Researcher: The target is the probable RNA-binding protein EIF1AD: MSKTTKKKHVTKEVMDDFVLPEEKEQIVMVTAGRGNNLHEVQDPSGNRFLVSMPTKFRKNVWIKRGDFIIVNPIEEGDRVKAEIVSILYKDQIKYIKDEGKW

The starting binder is a nanobody, numbered sequentially along its chain: QVQLQESGGGLVQPGGSLRLSCAASGFTDDRYTMGWFRQAPGKEREFVAASDFFFGTTNYADSVKGRFTISTDNAKNTVYLQMNSLNSGDTAVYYCAAAYGIPADYEDPGEWDYWGQGTQVTVSS

The predicted pose of the binder on its target:
Amino acid sequence: MSKTTKKKHVTKEVMDDFVLPEEKEQIVMVTAGRGNNLHEVQDPSGNRFLVSMPTKFRKNVWIKRGDFIIVNPIEEGDRVKAEIVSILYKDQIKYIKDEGKW
Amino acid sequence: QVQLQESGGGLVQPGGSLRLSCAASGFTDDRYTMGWFRQAPGKEREFVAASDFFFGTTNYADSVKGRFTISTDNAKNTVYLQMNSLNSGDTAVYYCAAAYGIPADYEDPGEWDYWGQGTQVTVSS
Repeated sequence: MSKTTKKKHVTKEVMDDFVLPEEKEQIVMVTAGRGNNLHEVQDPSGNRFLVSMPTKFRKNVWIKRGDFIIVNPIEEGDRVKAEIVSILYKDQIKYIKDEGKW
Repeated sequence: QVQLQESGGGLVQPGGSLRLSCAASGFTDDRYTMGWFRQAPGKEREFVAASDFFFGTTNYADSVKGRFTISTDNAKNTVYLQMNSLNSGDTAVYYCAAAYGIPADYEDPGEWDYWGQGTQVTVSS
């Protein structure tokens, strides 16, 4: 055994996150960060609105312009219209497309 | 550096058809919207049609709905404009445009980041 092979650890997010949007949820694209854990997004119609990043994501997740996310609407929100549910990476996007839910 | 190149312009008789193409180079990903504007002599540049590459959403100016069809070839970063039932009011220089994401107002040229040089379409008997 002359070399240690670098181990690839499959994160829970990659292996366990075959995510599909639920009935009320929507896939949107991030257009800007707005501070205070708020992000501006746009939907497939080009409507822009603010979404909030839940506490469970804040210290472990980085999103940027052009990222796709699943959001869940907030009925009582005034300026903030939805909350981030999932951050979509290449494999999750492919899965959603393959399932016909994009 | 993003560059756009239109092609397919020309002279056509009323009632005829023409297909424009616009190829983009320098796109960094598939999050772009491409579209078409046109400008007749003495008039301001006006929106014609747009399509994004990621959701597949299309938009048309009222004056061309039902006659023009926009489509994309994402593998080639290319947008097409199929123009049918052409009339003299369609005579113009047609410009390809692109923006990152979806423009908040398609009709506002200021919402579009990149522009082609234009291709002439002339409809005459």

Modeller: Every effect on binding here is a computational judgement from a predicted structure, and neither structures nor outcomes are measured.

Researcher: The starting binder is our template, the design to beat. What does A104D, in CDR3, do to binding?

Modeller: Predicted binding becomes much weaker. The binder's A104 has no steady contact with the target, and the aspartate variant has no reliable placement. No lost side-chain contact explains this, though added bulk or charge may disturb the loop.

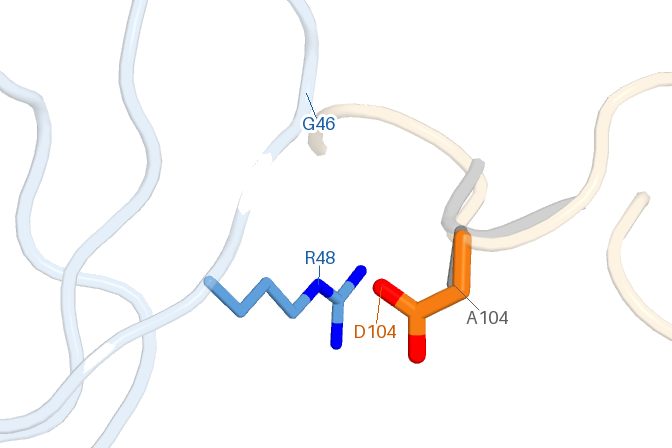
A104D overlaid on the template's pose near target G46 and R48, with the old side chain gray, the new one orange and target residues blue. In every panel, a dashed line is a polar contact in that particular model; only those that persist from model to model count as bonds in the text.

Researcher: F55D, in CDR2: keep or toss?

Modeller: Toss; predicted binding worsens sharply. F55 lies against target I27, V28, P44, F68 and W102, while the variant's position is uncertain. A small, charged side chain probably cannot cover that hydrophobic patch.

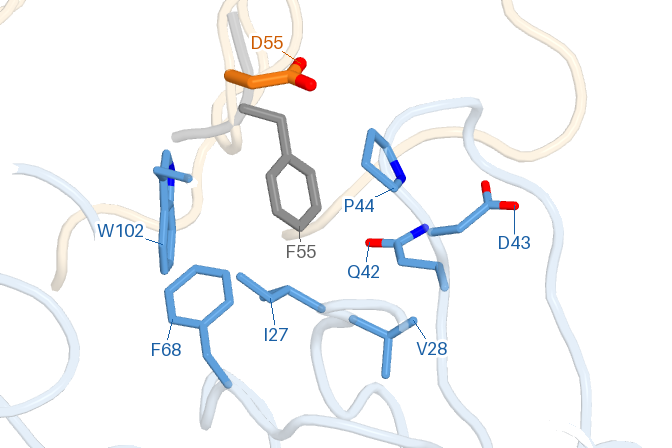
F55D overlaid on the template's pose near target I27, V28, P44, F68 and W102.

Researcher: Good or bad for binding: F55L?

Modeller: Very bad, by prediction. Leucine is hydrophobic, yet no dependable complex emerges. The patch seems to need the breadth of an aromatic ring.

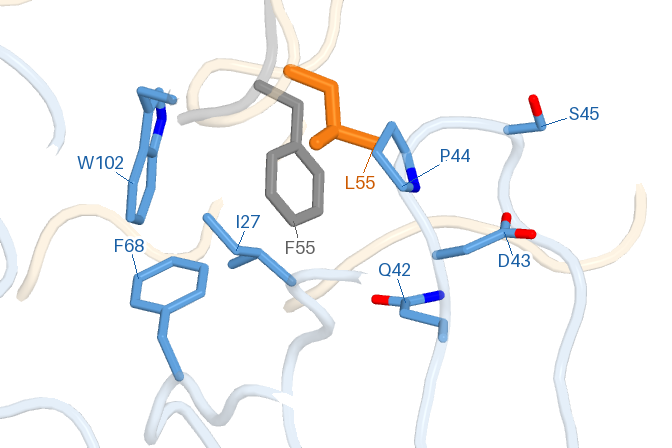
F55L overlaid on the template's pose near target I27, P44, F68 and W102.

Researcher: Would Y100R, in CDR3, bind more weakly than the template, or more strongly?

Modeller: Far more weakly, the prediction says. Y100 rests against target R65, and the variant finds no clear placement. Putting one positive charge beside another plausibly causes repulsion.

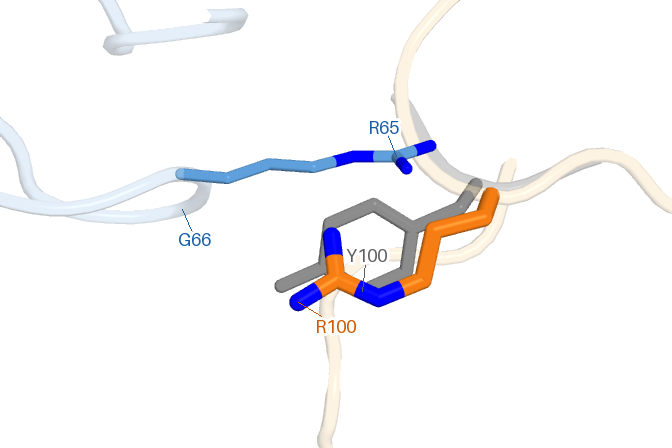
Y100R overlaid on the template's pose near target R65 and G66.

Researcher: What follows from F54M, in CDR2?

Modeller: Predicted binding is about unchanged, so the template stays. F54 touches target M29 and F68, and its backbone hydrogen-bonds to target W102. Methionine retains the F68 contact and that bond but loses M29, while the binder's F55 loses target V28. A long, flexible hydrophobic chain appears to be an adequate substitute.

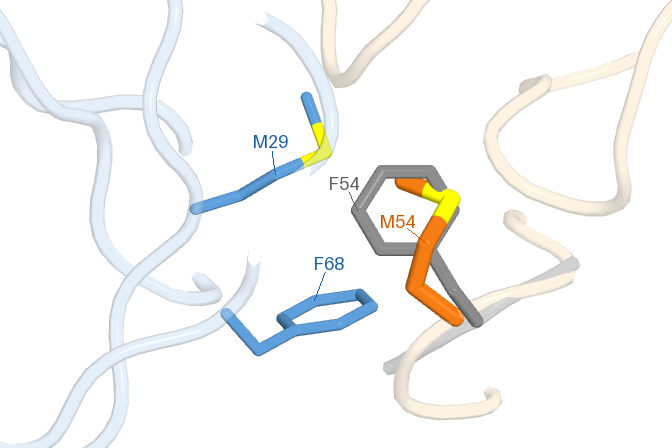
F54M beside target M29 and F68.

Researcher: Do we keep G101W, in CDR3?

Modeller: No; modelled binding falls steeply. G101 only grazes target M29 and Q42, and with tryptophan the binder has no convincing position. There may be no room for the ring, or the loop may need glycine's flexibility.

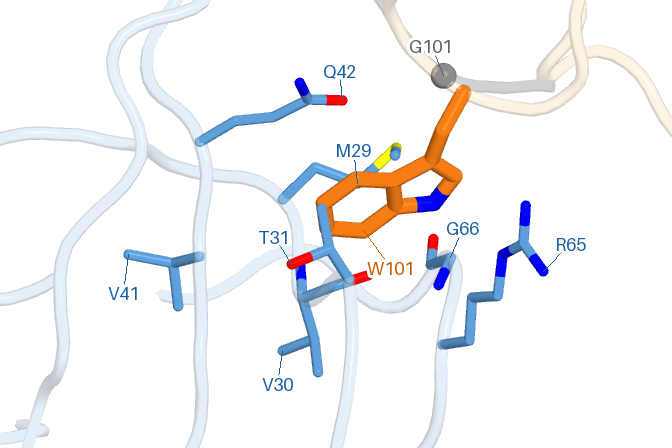
G101W overlaid on the template's pose near target M29, T31 and Q42.

Researcher: Is R31E, in CDR1, good or bad?

Modeller: It is predicted to be very bad. R31 lies along target M29, G66 and F68 and hydrogen-bonds to the G66 backbone. The variant cannot be placed reliably, perhaps because glutamate is shorter and cannot donate a hydrogen bond to a backbone carbonyl.

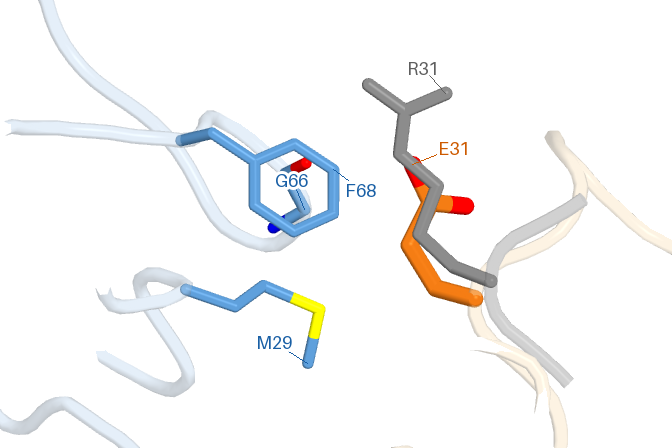
R31E beside target M29, G66 and F68.

Researcher: Weaker or stronger with I102T, in CDR3?

Modeller: Much stronger in the prediction, and this becomes the template. The binder's I102 touches target P44 and G46 and makes a backbone hydrogen bond to Q42. Threonine sits against target T31 instead, and the binder shifts. Its D30 gains a salt bridge to target K97, and its T57 meets target P44. Its Y100 trades side-on contact with target R65 for a backbone hydrogen bond, while its R31 leaves target M29. The smaller, more polar residue probably allows a better overall fit.

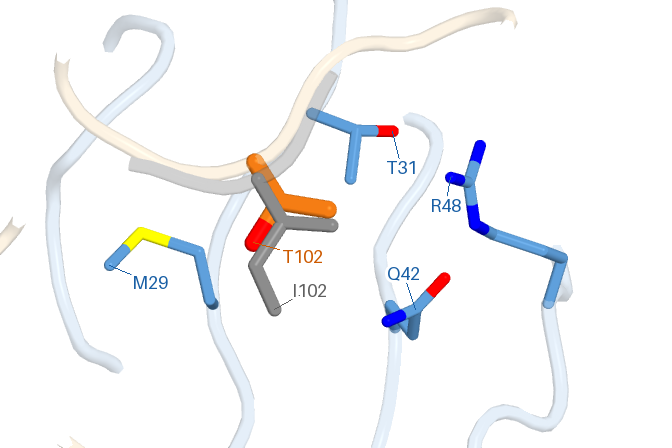
I102T near target M29, T31, Q42 and R48, with the old binder overlaid on the new pose.

Researcher: What does F55L do on this template?

Modeller: Predicted binding again becomes much weaker. F55 now touches target D43 as well as the hydrophobic patch, and leucine leaves the placement uncertain. The apparent need for a ring survives the shift.

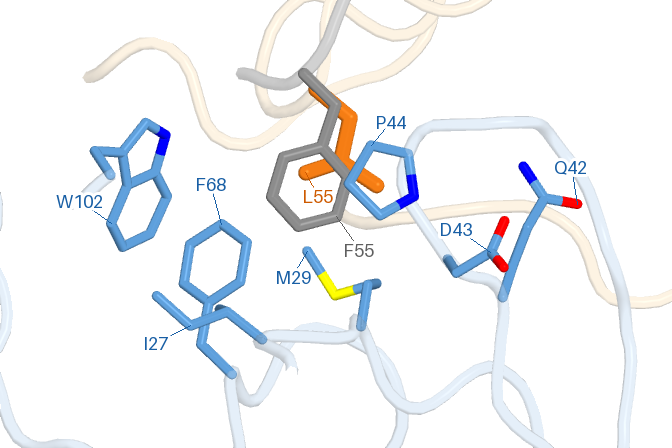
F55L overlaid on the template's pose near target I27, D43, P44, F68 and W102.

Researcher: F54V: keep or toss?

Modeller: Toss; the predicted loss is large. F54 still contacts target M29 and F68, whereas valine gives no dependable complex. This short, branched side chain probably lacks the reach of phenylalanine or methionine.

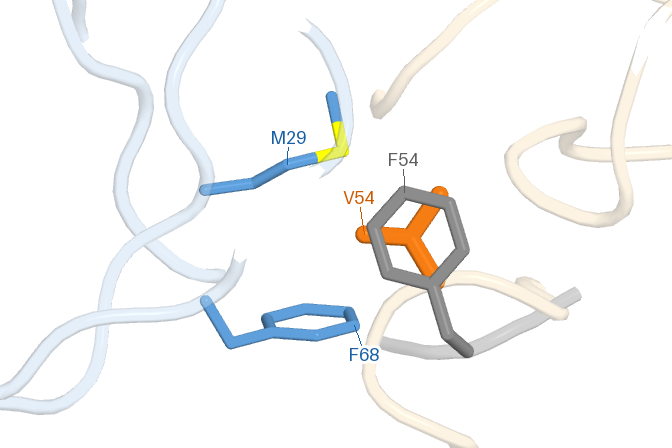
F54V beside target M29 and F68.

Researcher: Good or bad: Y106R, in CDR3?

Modeller: Very bad for predicted binding. Y106 hydrogen-bonds to target Q42; arginine bonds to the backbone of target P44 instead, and the binder moves. Its R31 gains contact with target M29 and G66, and its Y100 with target R65. But its D30 loses the salt bridge to target K97, and its T57 loses both contact and a hydrogen bond with target P44. Those losses seem to outweigh the gains.

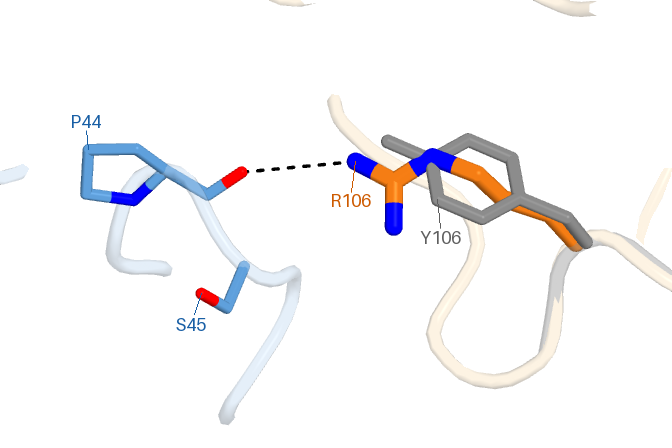
Y106R near target P44 and S45, with the old binder overlaid on the new pose.

Researcher: Would P103A, in CDR3, bind more weakly or more strongly?

Modeller: It is expected to bind far more weakly. The P103 backbone hydrogen-bonds to target R48, and the variant has no clear position. Alanine could make the same bond, so proline's rigidity may be what holds the loop in shape.

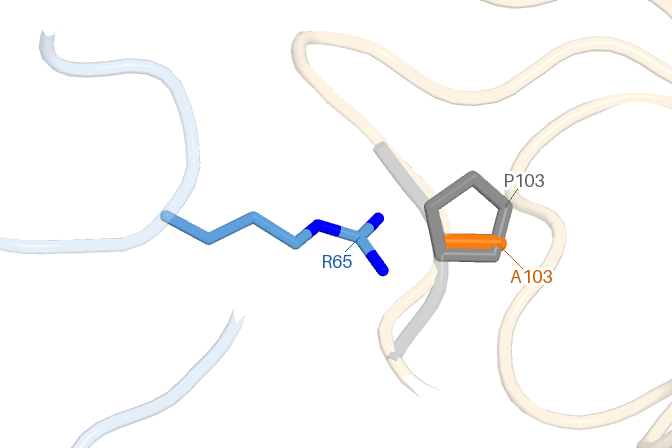
P103A overlaid on the template's pose near target R65.

Researcher: What is the consequence of A104Q?

Modeller: Modelled binding becomes much weaker. In this template, A104 also makes a backbone hydrogen bond to target R48. Glutamine yields no reliable placement, possibly because a longer side chain crowds this close approach.

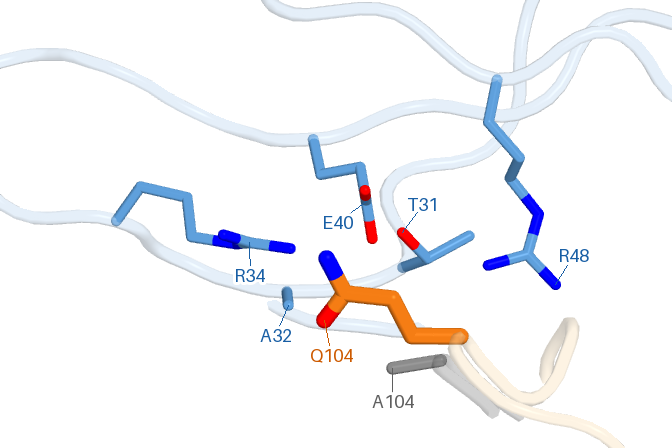
A104Q overlaid on the template's pose near target T31, A32, R34, E40 and R48.

Researcher: Keep or toss F54H?

Modeller: Toss; predicted binding worsens greatly, and the complex becomes uncertain. Histidine has a ring but is probably too polar to replace F54 against target M29 and F68. Alongside methionine and valine, this suggests that both reach and hydrophobicity matter.

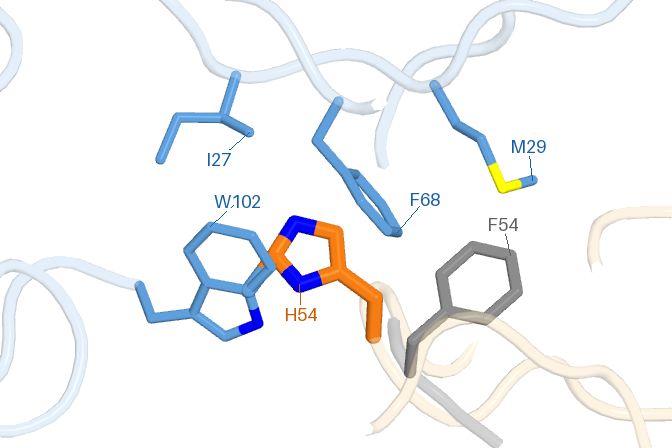
F54H beside target I27, M29, F68 and W102.

Researcher: Is D30E, in CDR1, good or bad?

Modeller: Very bad, computationally. D30 forms the salt bridge with target K97. Glutamate preserves the charge, yet the variant cannot be placed convincingly. The extra carbon may spoil the geometry, but the contacts alone don't explain so large a loss.

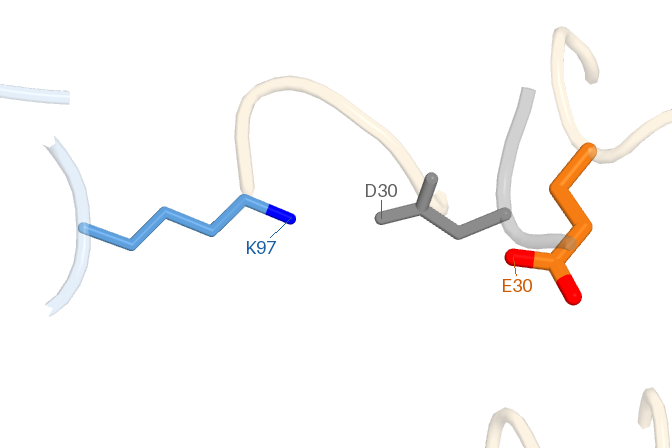
D30E beside target K97.

Researcher: Weaker or stronger with A104P?

Modeller: Much weaker, as modelled, with no dependable placement. Proline is bulkier than alanine and restricts the backbone, which could disrupt the hydrogen bond from this position to target R48.

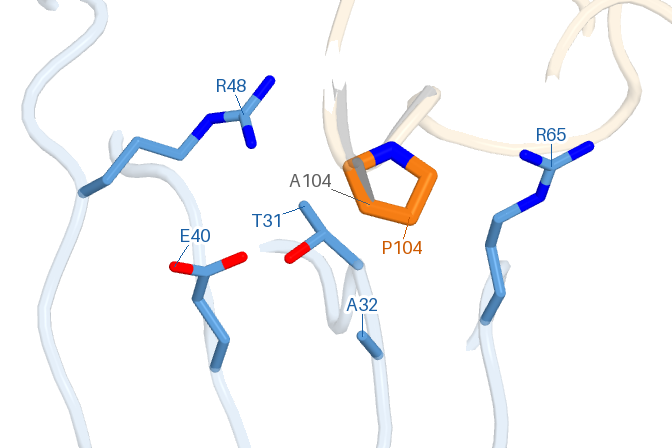
A104P overlaid on the template's pose near target T31, A32, E40 and R48.

Researcher: And what does A104D do on the current template?

Modeller: Predicted binding again drops sharply. Aspartate might in principle pair with target R48, which the A104 backbone already binds, but no clear complex emerges. Charged, polar and cyclic replacements all fare poorly, suggesting that alanine's small size matters.

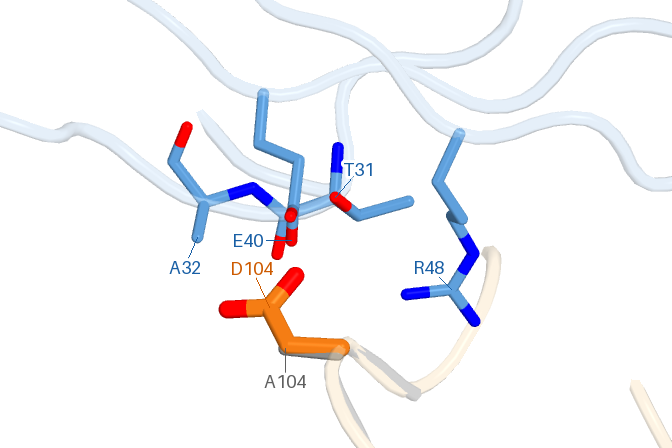
A104D overlaid on the template's pose near target T31, A32, E40 and R48.

Researcher: F55W: keep or toss?

Modeller: Keep; predicted binding improves, and this becomes the template. Like phenylalanine, tryptophan touches target I27, V28, D43, P44 and F68. It gives up target W102 but reaches M29, which the binder's R31 also regains. The broader ring plausibly covers the patch better, consistent with the losses for leucine and aspartate.

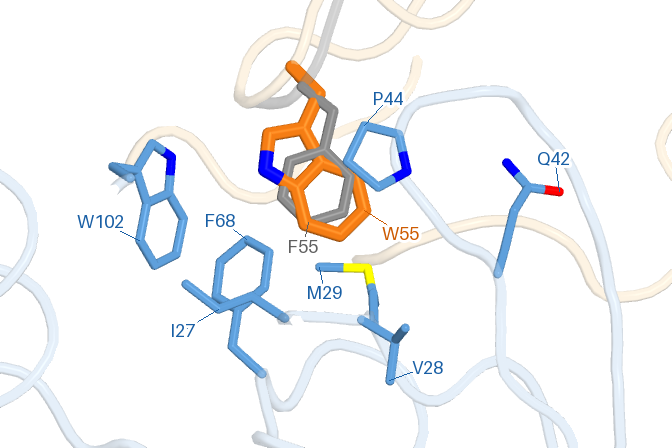
F55W beside target I27, V28, M29, P44, F68 and W102.

Researcher: Which design is best overall?

Modeller: The one carrying I102T and F55W, which has a confidently modelled interface and is predicted to bind far better than the start: QVQLQESGGGLVQPGGSLRLSCAASGFTDDRYTMGWFRQAPGKEREFVAASDFFWGTTNYADSVKGRFTISTDNAKNTVYLQMNSLNSGDTAVYYCAAAYGTPADYEDPGEWDYWGQGTQVTVSS

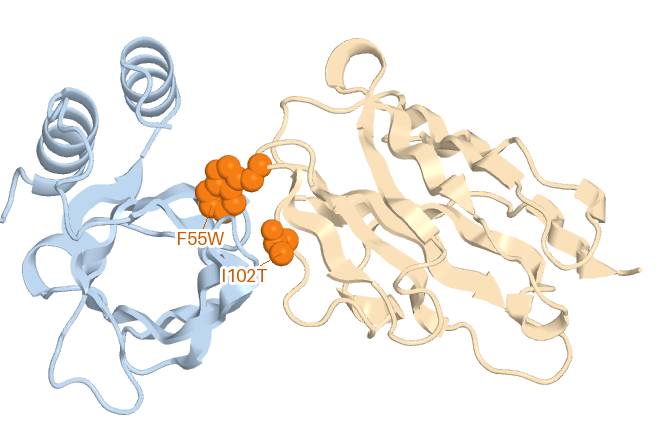
The final complex, with the target pale blue, the binder pale orange and the changed side chains as orange spheres.

Researcher: What does this target want from a binder?

Modeller: The predictions favor covering its hydrophobic surface at I27, V28, M29, P44 and F68. That calls for a broad aromatic at binder position 55, preferably tryptophan, and a long hydrophobic residue at 54. Binder R31 adjoins them and bonds to the target's G66 backbone.

Around that surface, they favor polar links from binder D30 to target K97, T57 to the target's P44 backbone, and Y106 to target Q42. Target R65 takes backbone hydrogen bonds from binder Y100 and E111, and salt bridges from E111 and D113, though those acidic residues and T57 are untested by edits. In CDR3, they favor compact residues: G101, T102 against target T31, and P103 and A104 with their backbones bonded to target R48.

The predictions argue against bulk at binder 101 or 104, losing proline at 103, a non-aromatic residue at 55, a short or polar one at 54, arginine at 100 or 106, and glutamate at 30 or 31.